# Antibody Fv substitutions at the interface with NifU-like protein

The target is NifU-like protein: MQYTEKVMEHFMNPHNVGVIENPSGYGKVGNPSCGDIMEIFIKVEDNIITDVKFRTFGCASAIASSSVSTELIMGKTVDEALALTNKKVVEALGGLPPVKMHCSVLAEEAIKLAIEDYLSKKDKKEEK

The starting Fv, numbered sequentially along each chain, is: VH: QVQLQQWGAGLLKPSETLSLTCAVYGGSFSDYLWSWIRQPPGKGLEWIGEILDDGYTNYNPSLKSRVTMSVDTSKNQFSLKVSSVTAADTAVYFCARTAYFLGGPDVWGKGTTVTVSS VL: QSVLTQPPSASGTPGQRVSISCSGSSSNLGSGDVWWYQQLPGTAPKLLIFFDSFRPSGVPDRFSGSKSGTSASLAISGLRSEDEADYYCAAWDSSLSARVFGTGTKVTVL

Computed backbone of the complex, before any changes:
Amino acid sequence: MQYTEKVMEHFMNPHNVGVIENPSGYGKVGNPSCGDIMEIFIKVEDNIITDVKFRTFGCASAIASSSVSTELIMGKTVDEALALTNKKVVEALGGLPPVKMHCSVLAEEAIKLAIEDYLSKKDKKEEK
Amino acid sequence: QVQLQQWGAGLLKPSETLSLTCAVYGGSFSDYLWSWIRQPPGKGLEWIGEILDDGYTNYNPSLKSRVTMSVDTSKNQFSLKVSSVTAADTAVYFCARTAYFLGGPDVWGKGTTVTVSS
Amino acid sequence: QSVLTQPPSASGTPGQRVSISCSGSSSNLGSGDVWWYQQLPGTAPKLLIFFDSFRPSGVPDRFSGSKSGTSASLAISGLRSEDEADYYCAAWDSSLSARVFGTGTKVTVL
């Protein structure tokens, strides 16, 4: 199984590893098919994602997908981040082995869950 | 360096509950996935399950109905309970750490021998 | 009934190359990665290989791993008496939704 230079860079030196205390939004996805666990934490200010952290327990492709996805959404609006697709994650990595394509889907799902968590919390504050 | 120290009762009767604890020294508790794996005498390894610092668990479905794992983040400890034990639960039980970039258990405790009498 | 099958034993003389196979299926090795563990007598397993072929820091490069299709292999080059141990492959199995370990191979150094 061969990984691109971009996958290897993000796997060996992942960006934005960690957690955010009291995040604006939090997403966690597990996949029983591959055993991966992926967590995404976001901080949102004025509709802009100002900080992103992740923890991923999985294969090299899962770690790289998480790492590059945090870079793709950093500084973006909530709507721009919500539009992130697994295809864009794979493109940013220069490709993934066919058997590992699900890792990019998991990253997309984790980000969507984090944003949905943020929007749910924001809606409750606006009701007040 | 990270070290895992484990303890618990080593001799049980059938139907009792196995209870083991693993303490983590020399490293962060929150950055890792924590696991229990067992090895019956003269046999191979069986994964029991894993837990995160927030209490999220993933159990081997073959054992899920009898297994509970928990964390105590104030003490950097995680625990295993296996209810309704039988002779088939006789094994050496290991706690282990999974670093996120390794994807599998990398640091193991020394093991606790558990014998279920007949 | 292990889903990862290994030969029960392998042997060699000092300096030889020994290979250990791990046979799986599309639900484990065919769709995911392999890990290899060394277990010296009376001790806990030690991680030798992760993600098919990578070595953790401190593992000598005479240990190498490969995977093709539903089969994986661990090779020990320059066999030494200290390599006498049990070796286990491991993988995630999607059908069982569990981490699974191979049946184990006892390596004997003659």

All structures and binding effects described here are computed predictions, not measurements.

## Heavy-chain loops at the target's strands

The first variant combines heavy-chain Asp54His/Tyr100Leu with light-chain Ser94His and gives a large predicted loss. In the starting design, heavy-chain Asp54 forms a salt bridge with target Lys28, heavy-chain Tyr100 lies against target Pro14, Val17, Phe57 and Ile63, and light-chain Ser94 meets target Ser33. The variant cannot be placed reliably on the target, and the three effects cannot be separated.

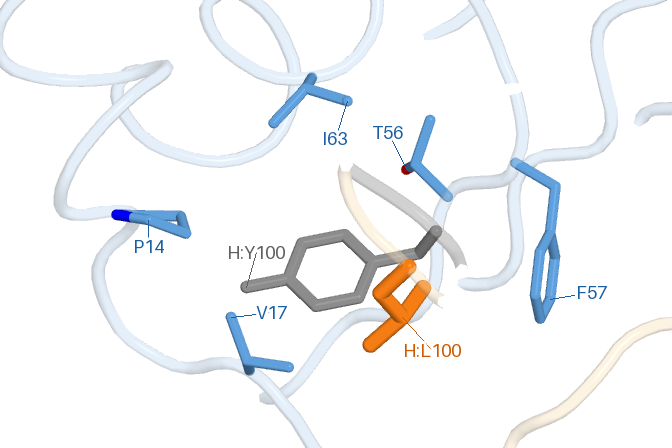
Heavy-chain Tyr100Leu is shown with the old side chain gray, the new one orange, and target Pro14, Val17, Phe57 and Ile63 blue. These views use one predicted model apiece and draw its polar contacts as dashes; the discussion ignores those that don't recur across predictions.

Heavy-chain Leu33Val, in CDR-H1, is predicted to be neutral. Leucine touches target Ile37 and Phe57, whereas the shorter valine reaches only Phe57. Heavy-chain Leu52 switches from target Phe57 to Ile37, which may compensate. The starting design is retained.

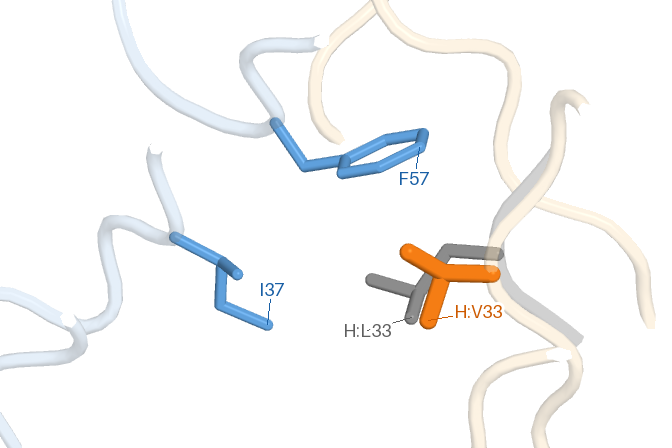
Heavy-chain Leu33Val is shown with target Ile37 and Phe57.

With heavy-chain Leu52Glu and light-chain Gly32Gln/Asp52Pro, predicted affinity falls sharply. Heavy-chain Leu52 originally rests on target Phe57, while the two light-chain residues only graze target Lys100 and Met1, respectively. Placing a charge at a nonpolar contact could be costly, but no dependable complex emerges and any of the substitutions may contribute.

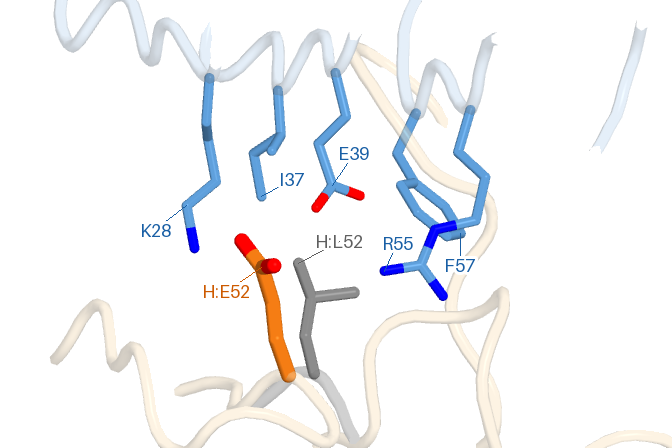
Heavy-chain Leu52Glu is overlaid on the earlier design's pose, with target Ile37, Glu39, Arg55 and Phe57.

Heavy-chain Asp54Thr, in CDR-H2, is expected to reduce affinity. The aspartate pairs with target Lys28 but also sits near the like charge of target Glu39. Neutral threonine can supply neither the salt bridge nor the repulsion, so the loss suggests that the attraction matters more, although the variant's binding mode is uncertain.

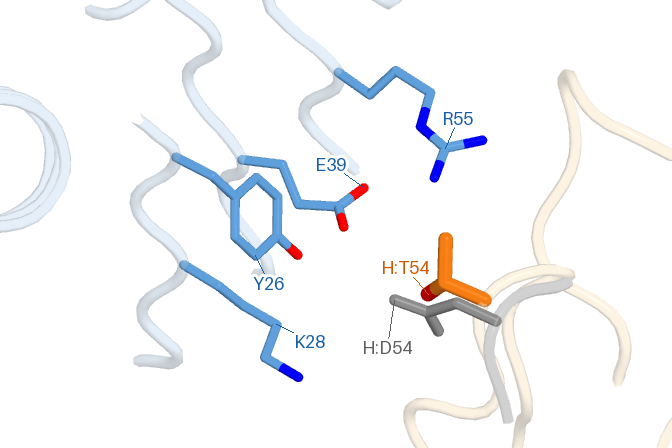
Heavy-chain Asp54Thr is shown with target Tyr26, Lys28, Glu39 and Arg55.

## Light-chain loops and heavy-chain position 52

Light-chain Trp92Tyr, in CDR-L3, is predicted to be deleterious. Tyrosine keeps the hydrogen bond to the backbone of target Pro32 and the packing against Pro32, Cys34 and Gly35, and adds Ser33 in the same target loop. These local contacts do not explain the loss. Changes elsewhere may contribute: heavy-chain Tyr56 loses target Lys28, and heavy-chain Leu52 replaces heavy-chain Leu33 against target Ile37.

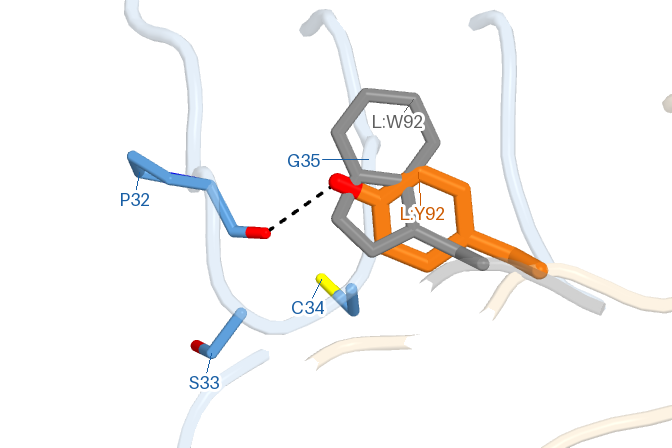
Light-chain Trp92Tyr is shown with target Pro32, Ser33, Cys34 and Gly35.

Light-chain Ser31Lys/Phe51Trp/Phe54Leu is far inferior to the starting design by the score. Light-chain Ser31 only brushes target Val99, but both CDR-L2 phenylalanines are well engaged: Phe51 with target Phe11, Gly58, Cys59, Ala60 and Ile63, and Phe54 with target Met8 and Phe11. Reshaping both may spoil the fit to this largely nonpolar surface, though the new contacts are unresolved and no substitution is isolated.

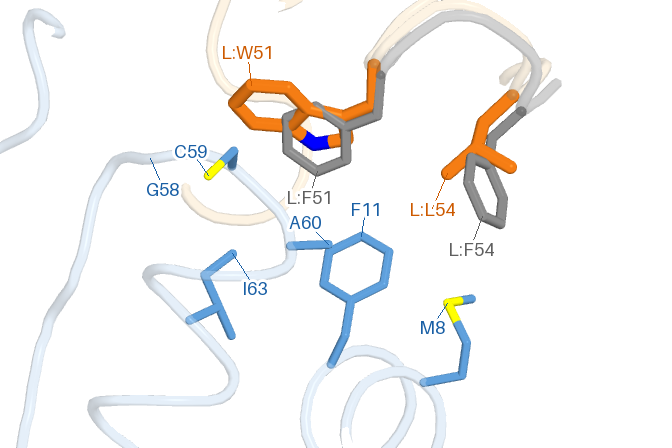
Light-chain Phe51Trp/Phe54Leu is shown with target Met8, Phe11, Gly58, Cys59, Ala60 and Ile63.

Heavy-chain Leu52Tyr produces a large predicted loss. The leucine contacts target Phe57, and with tyrosine the complex is no longer modelled with confidence. Together with the earlier variant containing glutamate, this suggests that the site suits a moderately sized nonpolar side chain.

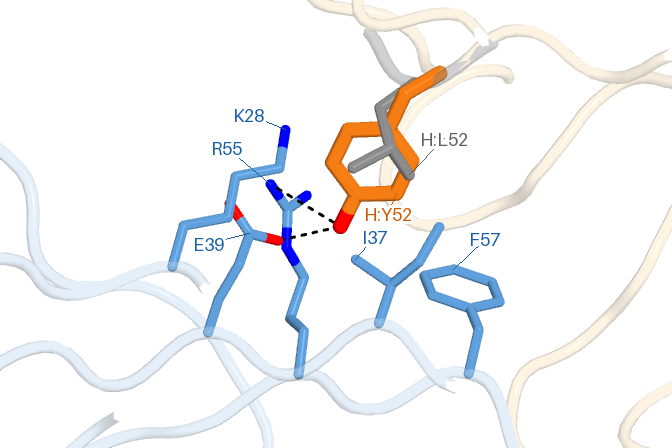
Heavy-chain Leu52Tyr is shown with target Lys28, Ile37, Glu39, Arg55 and Phe57.

Light-chain Gly32Ser, in CDR-L1, produces a predicted gain. Like glycine, serine makes only marginal contact with target Lys100. However, light-chain Ser31 gains a backbone hydrogen bond to that lysine, and light-chain Phe50 now meets target Phe11. Serine is less flexible than glycine and may act by steadying the loop. This variant becomes the best design so far.

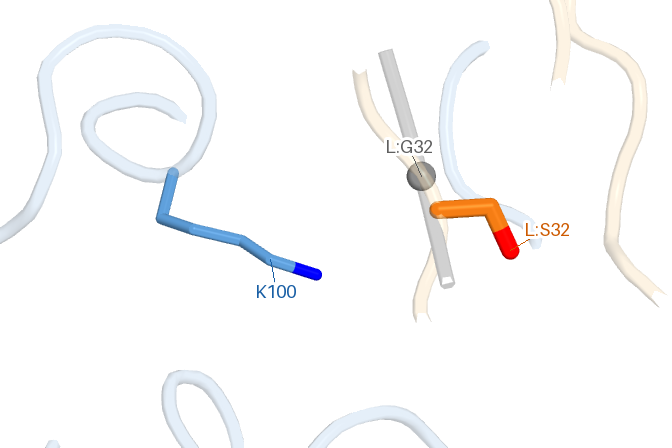
Light-chain Gly32Ser is shown with target Lys100.

## The surface around target Phe11

Light-chain Phe51Tyr leaves predicted affinity about the same. The ring keeps target Phe11, Gly58 and Cys59 and gains a hydrogen bond to the Gly58 backbone, but loses Ala60 and Ile63. The salt bridge from light-chain Asp33 to target Lys100 also disappears, as does the contact of light-chain Phe50 with target Phe11. These changes appear to cancel, and the substitution is not kept.

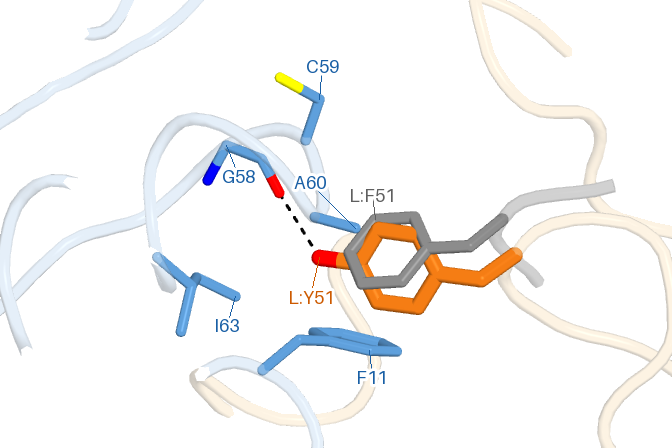
Light-chain Phe51Tyr is shown with target Phe11, Gly58, Cys59, Ala60 and Ile63.

Heavy-chain Tyr100Asp with light-chain Phe51His/Ser97Gly is predicted to be beneficial. The aspartate keeps only target Phe57 of the tyrosine's partners, the histidine retains target Phe11, Cys59 and Ala60, and light-chain position 97 still only skims target Pro32. Meanwhile, heavy-chain Phe101 gains target Phe11 as light-chain Phe50 loses it, and light-chain Asp33 gains target Cys59. Smaller side chains may let these neighbors settle closer, but no single substitution can be credited. All three are carried forward.

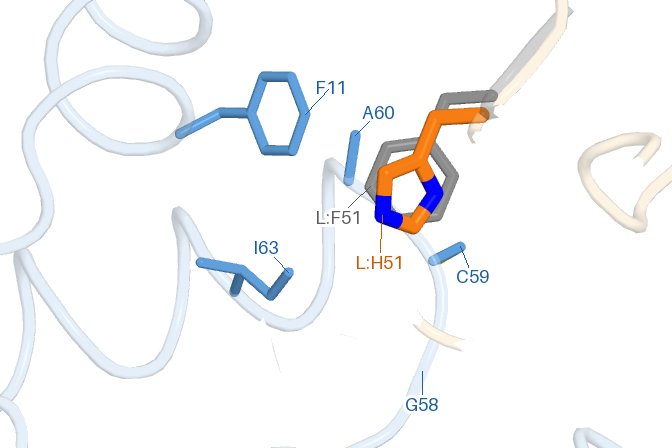
Light-chain Phe51His is shown with target Phe11, Gly58, Cys59, Ala60 and Ile63.

Light-chain Phe54Asp is expected to reduce affinity greatly. In the best design so far, the phenylalanine covers Met8, Phe11 and Met12 on a target helix. The variant has no reliable bound arrangement, plausibly because a short, charged side chain is a poor partner for this hydrophobic patch.

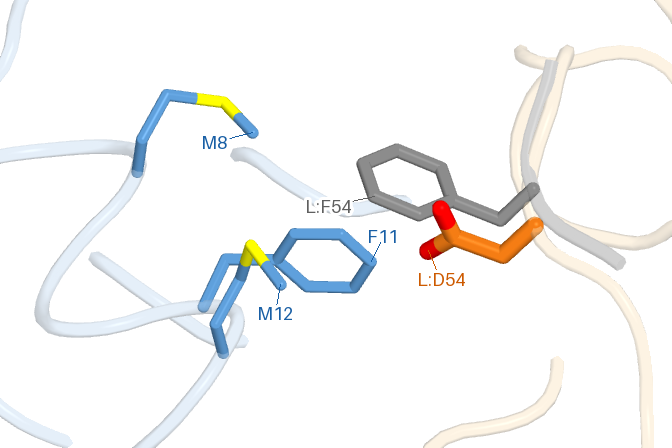
Light-chain Phe54Asp is shown with target Met8, Phe11 and Met12.

With light-chain Phe54Thr, predicted affinity falls, though less steeply. Threonine reaches only target Met12, and heavy-chain Phe101 loses target Phe11. New hydrogen bonds, from light-chain Asp33 to target Tyr3 and from light-chain His51 to the backbone of target Ala60, apparently do not compensate. Both single substitutions point to a need for broad nonpolar coverage, and the phenylalanine stays.

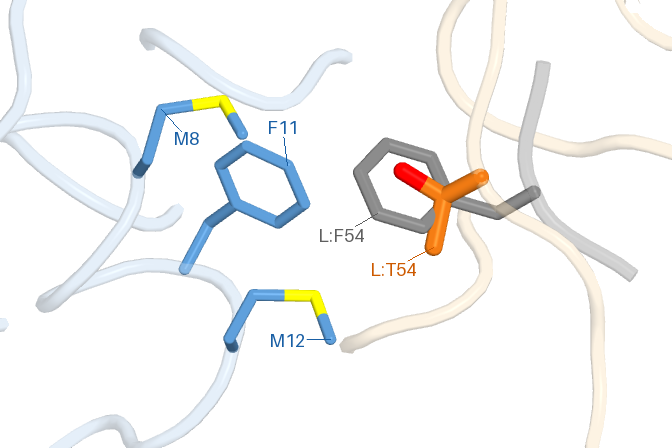
Light-chain Phe54Thr is shown with target Met8, Phe11 and Met12.

## Target Ile37 and the segment from Phe57 to Ala60

Heavy-chain Tyr56Leu, in CDR-H2, is predicted to be strongly deleterious. Tyrosine spans target Lys28 and Ile37, whereas leucine keeps only Lys28. A flat aromatic ring probably covers these strand residues better than a shorter, branched side chain.

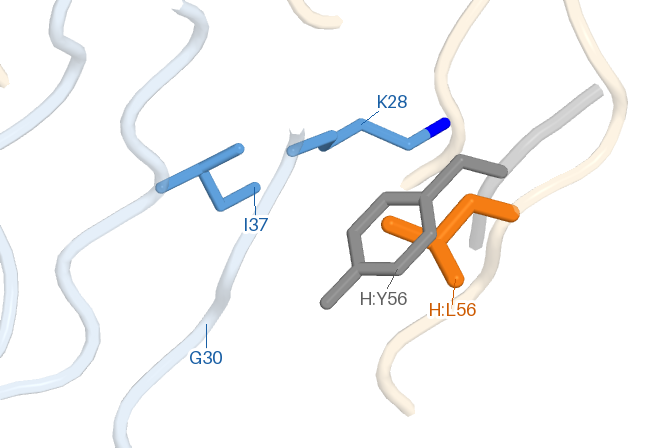
Heavy-chain Tyr56Leu is shown with target Lys28, Gly30 and Ile37.

Heavy-chain Gly103Thr, in CDR-H3, is far inferior by the score. Glycine makes only faint contact with target Gly58, and the variant's placement is uncertain. There may be no room for a side chain, or the loop may need a backbone shape that glycine adopts more easily.

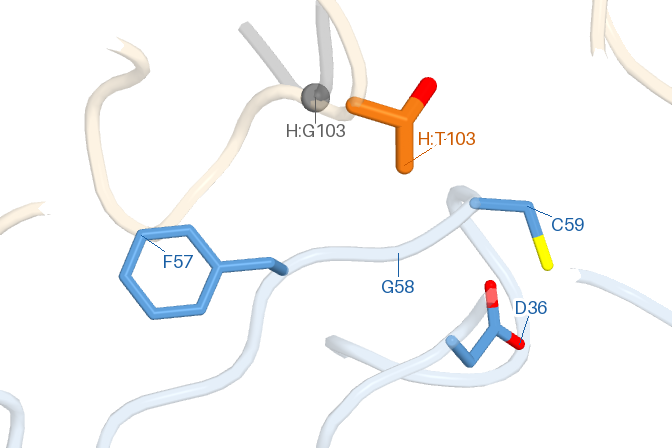
Heavy-chain Gly103Thr is shown with target Asp36, Phe57, Gly58 and Cys59.

Light-chain Asp33Gly, in CDR-L1, brings a large predicted loss. The aspartate lies against target Cys59, hydrogen-bonds to the backbone of target Ala60 and pairs with target Lys100. Glycine lacks a side chain for these roles, and no convincing complex is found. Because light-chain Phe51Tyr loses the salt bridge at no net cost, the loss here probably involves more than charge.

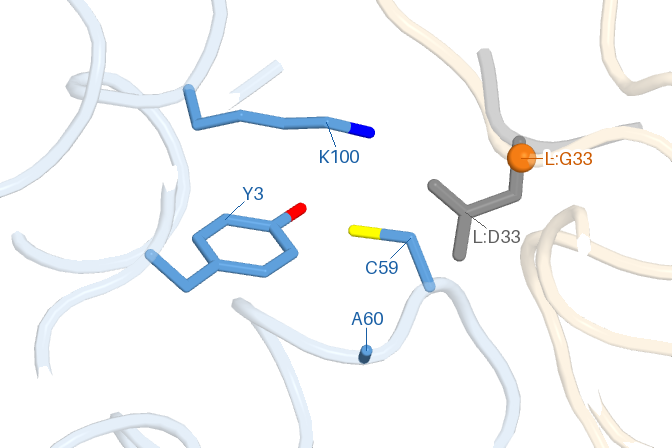
Light-chain Asp33Gly is overlaid on the earlier design's pose, with target Tyr3, Cys59, Ala60 and Lys100.

With heavy-chain Ala99Asn, in CDR-H3, predicted affinity rises. Alanine and asparagine both scarcely reach target Phe57, so the contacts do not explain the gain. The substitution is kept.

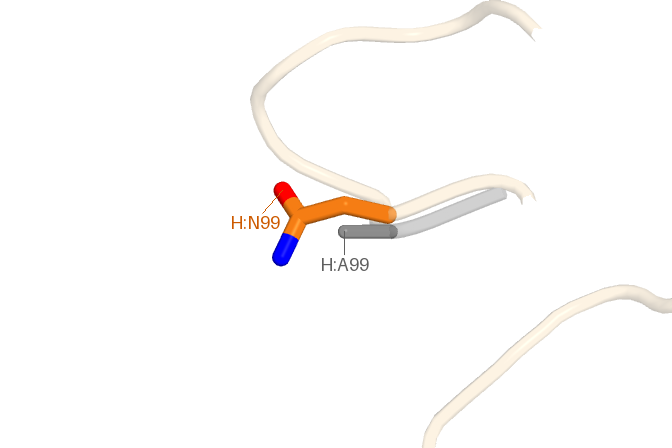
Heavy-chain Ala99Asn is shown, with no target residue close enough to be drawn.

## The whole interface

The best design overall carries heavy-chain Ala99Asn/Tyr100Asp and light-chain Gly32Ser/Phe51His/Ser97Gly. It shows a large predicted gain over the start, and its interface is modelled with confidence.

Its sequence is: VH: QVQLQQWGAGLLKPSETLSLTCAVYGGSFSDYLWSWIRQPPGKGLEWIGEILDDGYTNYNPSLKSRVTMSVDTSKNQFSLKVSSVTAADTAVYFCARTNDFLGGPDVWGKGTTVTVSS VL: QSVLTQPPSASGTPGQRVSISCSGSSSNLGSSDVWWYQQLPGTAPKLLIFHDSFRPSGVPDRFSGSKSGTSASLAISGLRSEDEADYYCAAWDSSLGARVFGTGTKVTVL

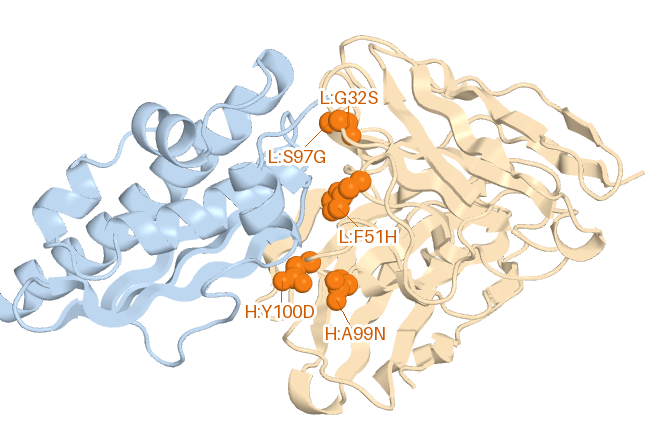
The final complex is shown with the target pale blue, the binder pale orange, and side chains that differ from the start as orange spheres.

The predictions favor a binder that covers two hydrophobic patches. At target Met8, Phe11 and Met12, the cover comes from aromatic rings at light-chain Phe54 and heavy-chain Phe101. At target Ile37 and Phe57, it comes from heavy-chain Tyr56, Leu52 and either leucine or valine at position 33. Aspartates are favored at heavy-chain 54, facing target Lys28, and at light-chain 33, facing target Ala60 and Lys100. Tryptophan is preferred to tyrosine at light-chain 92, on the target's Pro32 loop.

At the margins, the predictions favor light-chain Ser32 and heavy-chain Asn99. Light-chain position 51 tolerates tyrosine, while histidine there is supported only together with heavy-chain Asp100 and light-chain Gly97. They disfavor small polar or charged residues at light-chain 54, a bulkier residue at heavy-chain 52, loss of the ring at heavy-chain 56, a branched side chain at heavy-chain 103, and removal of either lysine-facing aspartate.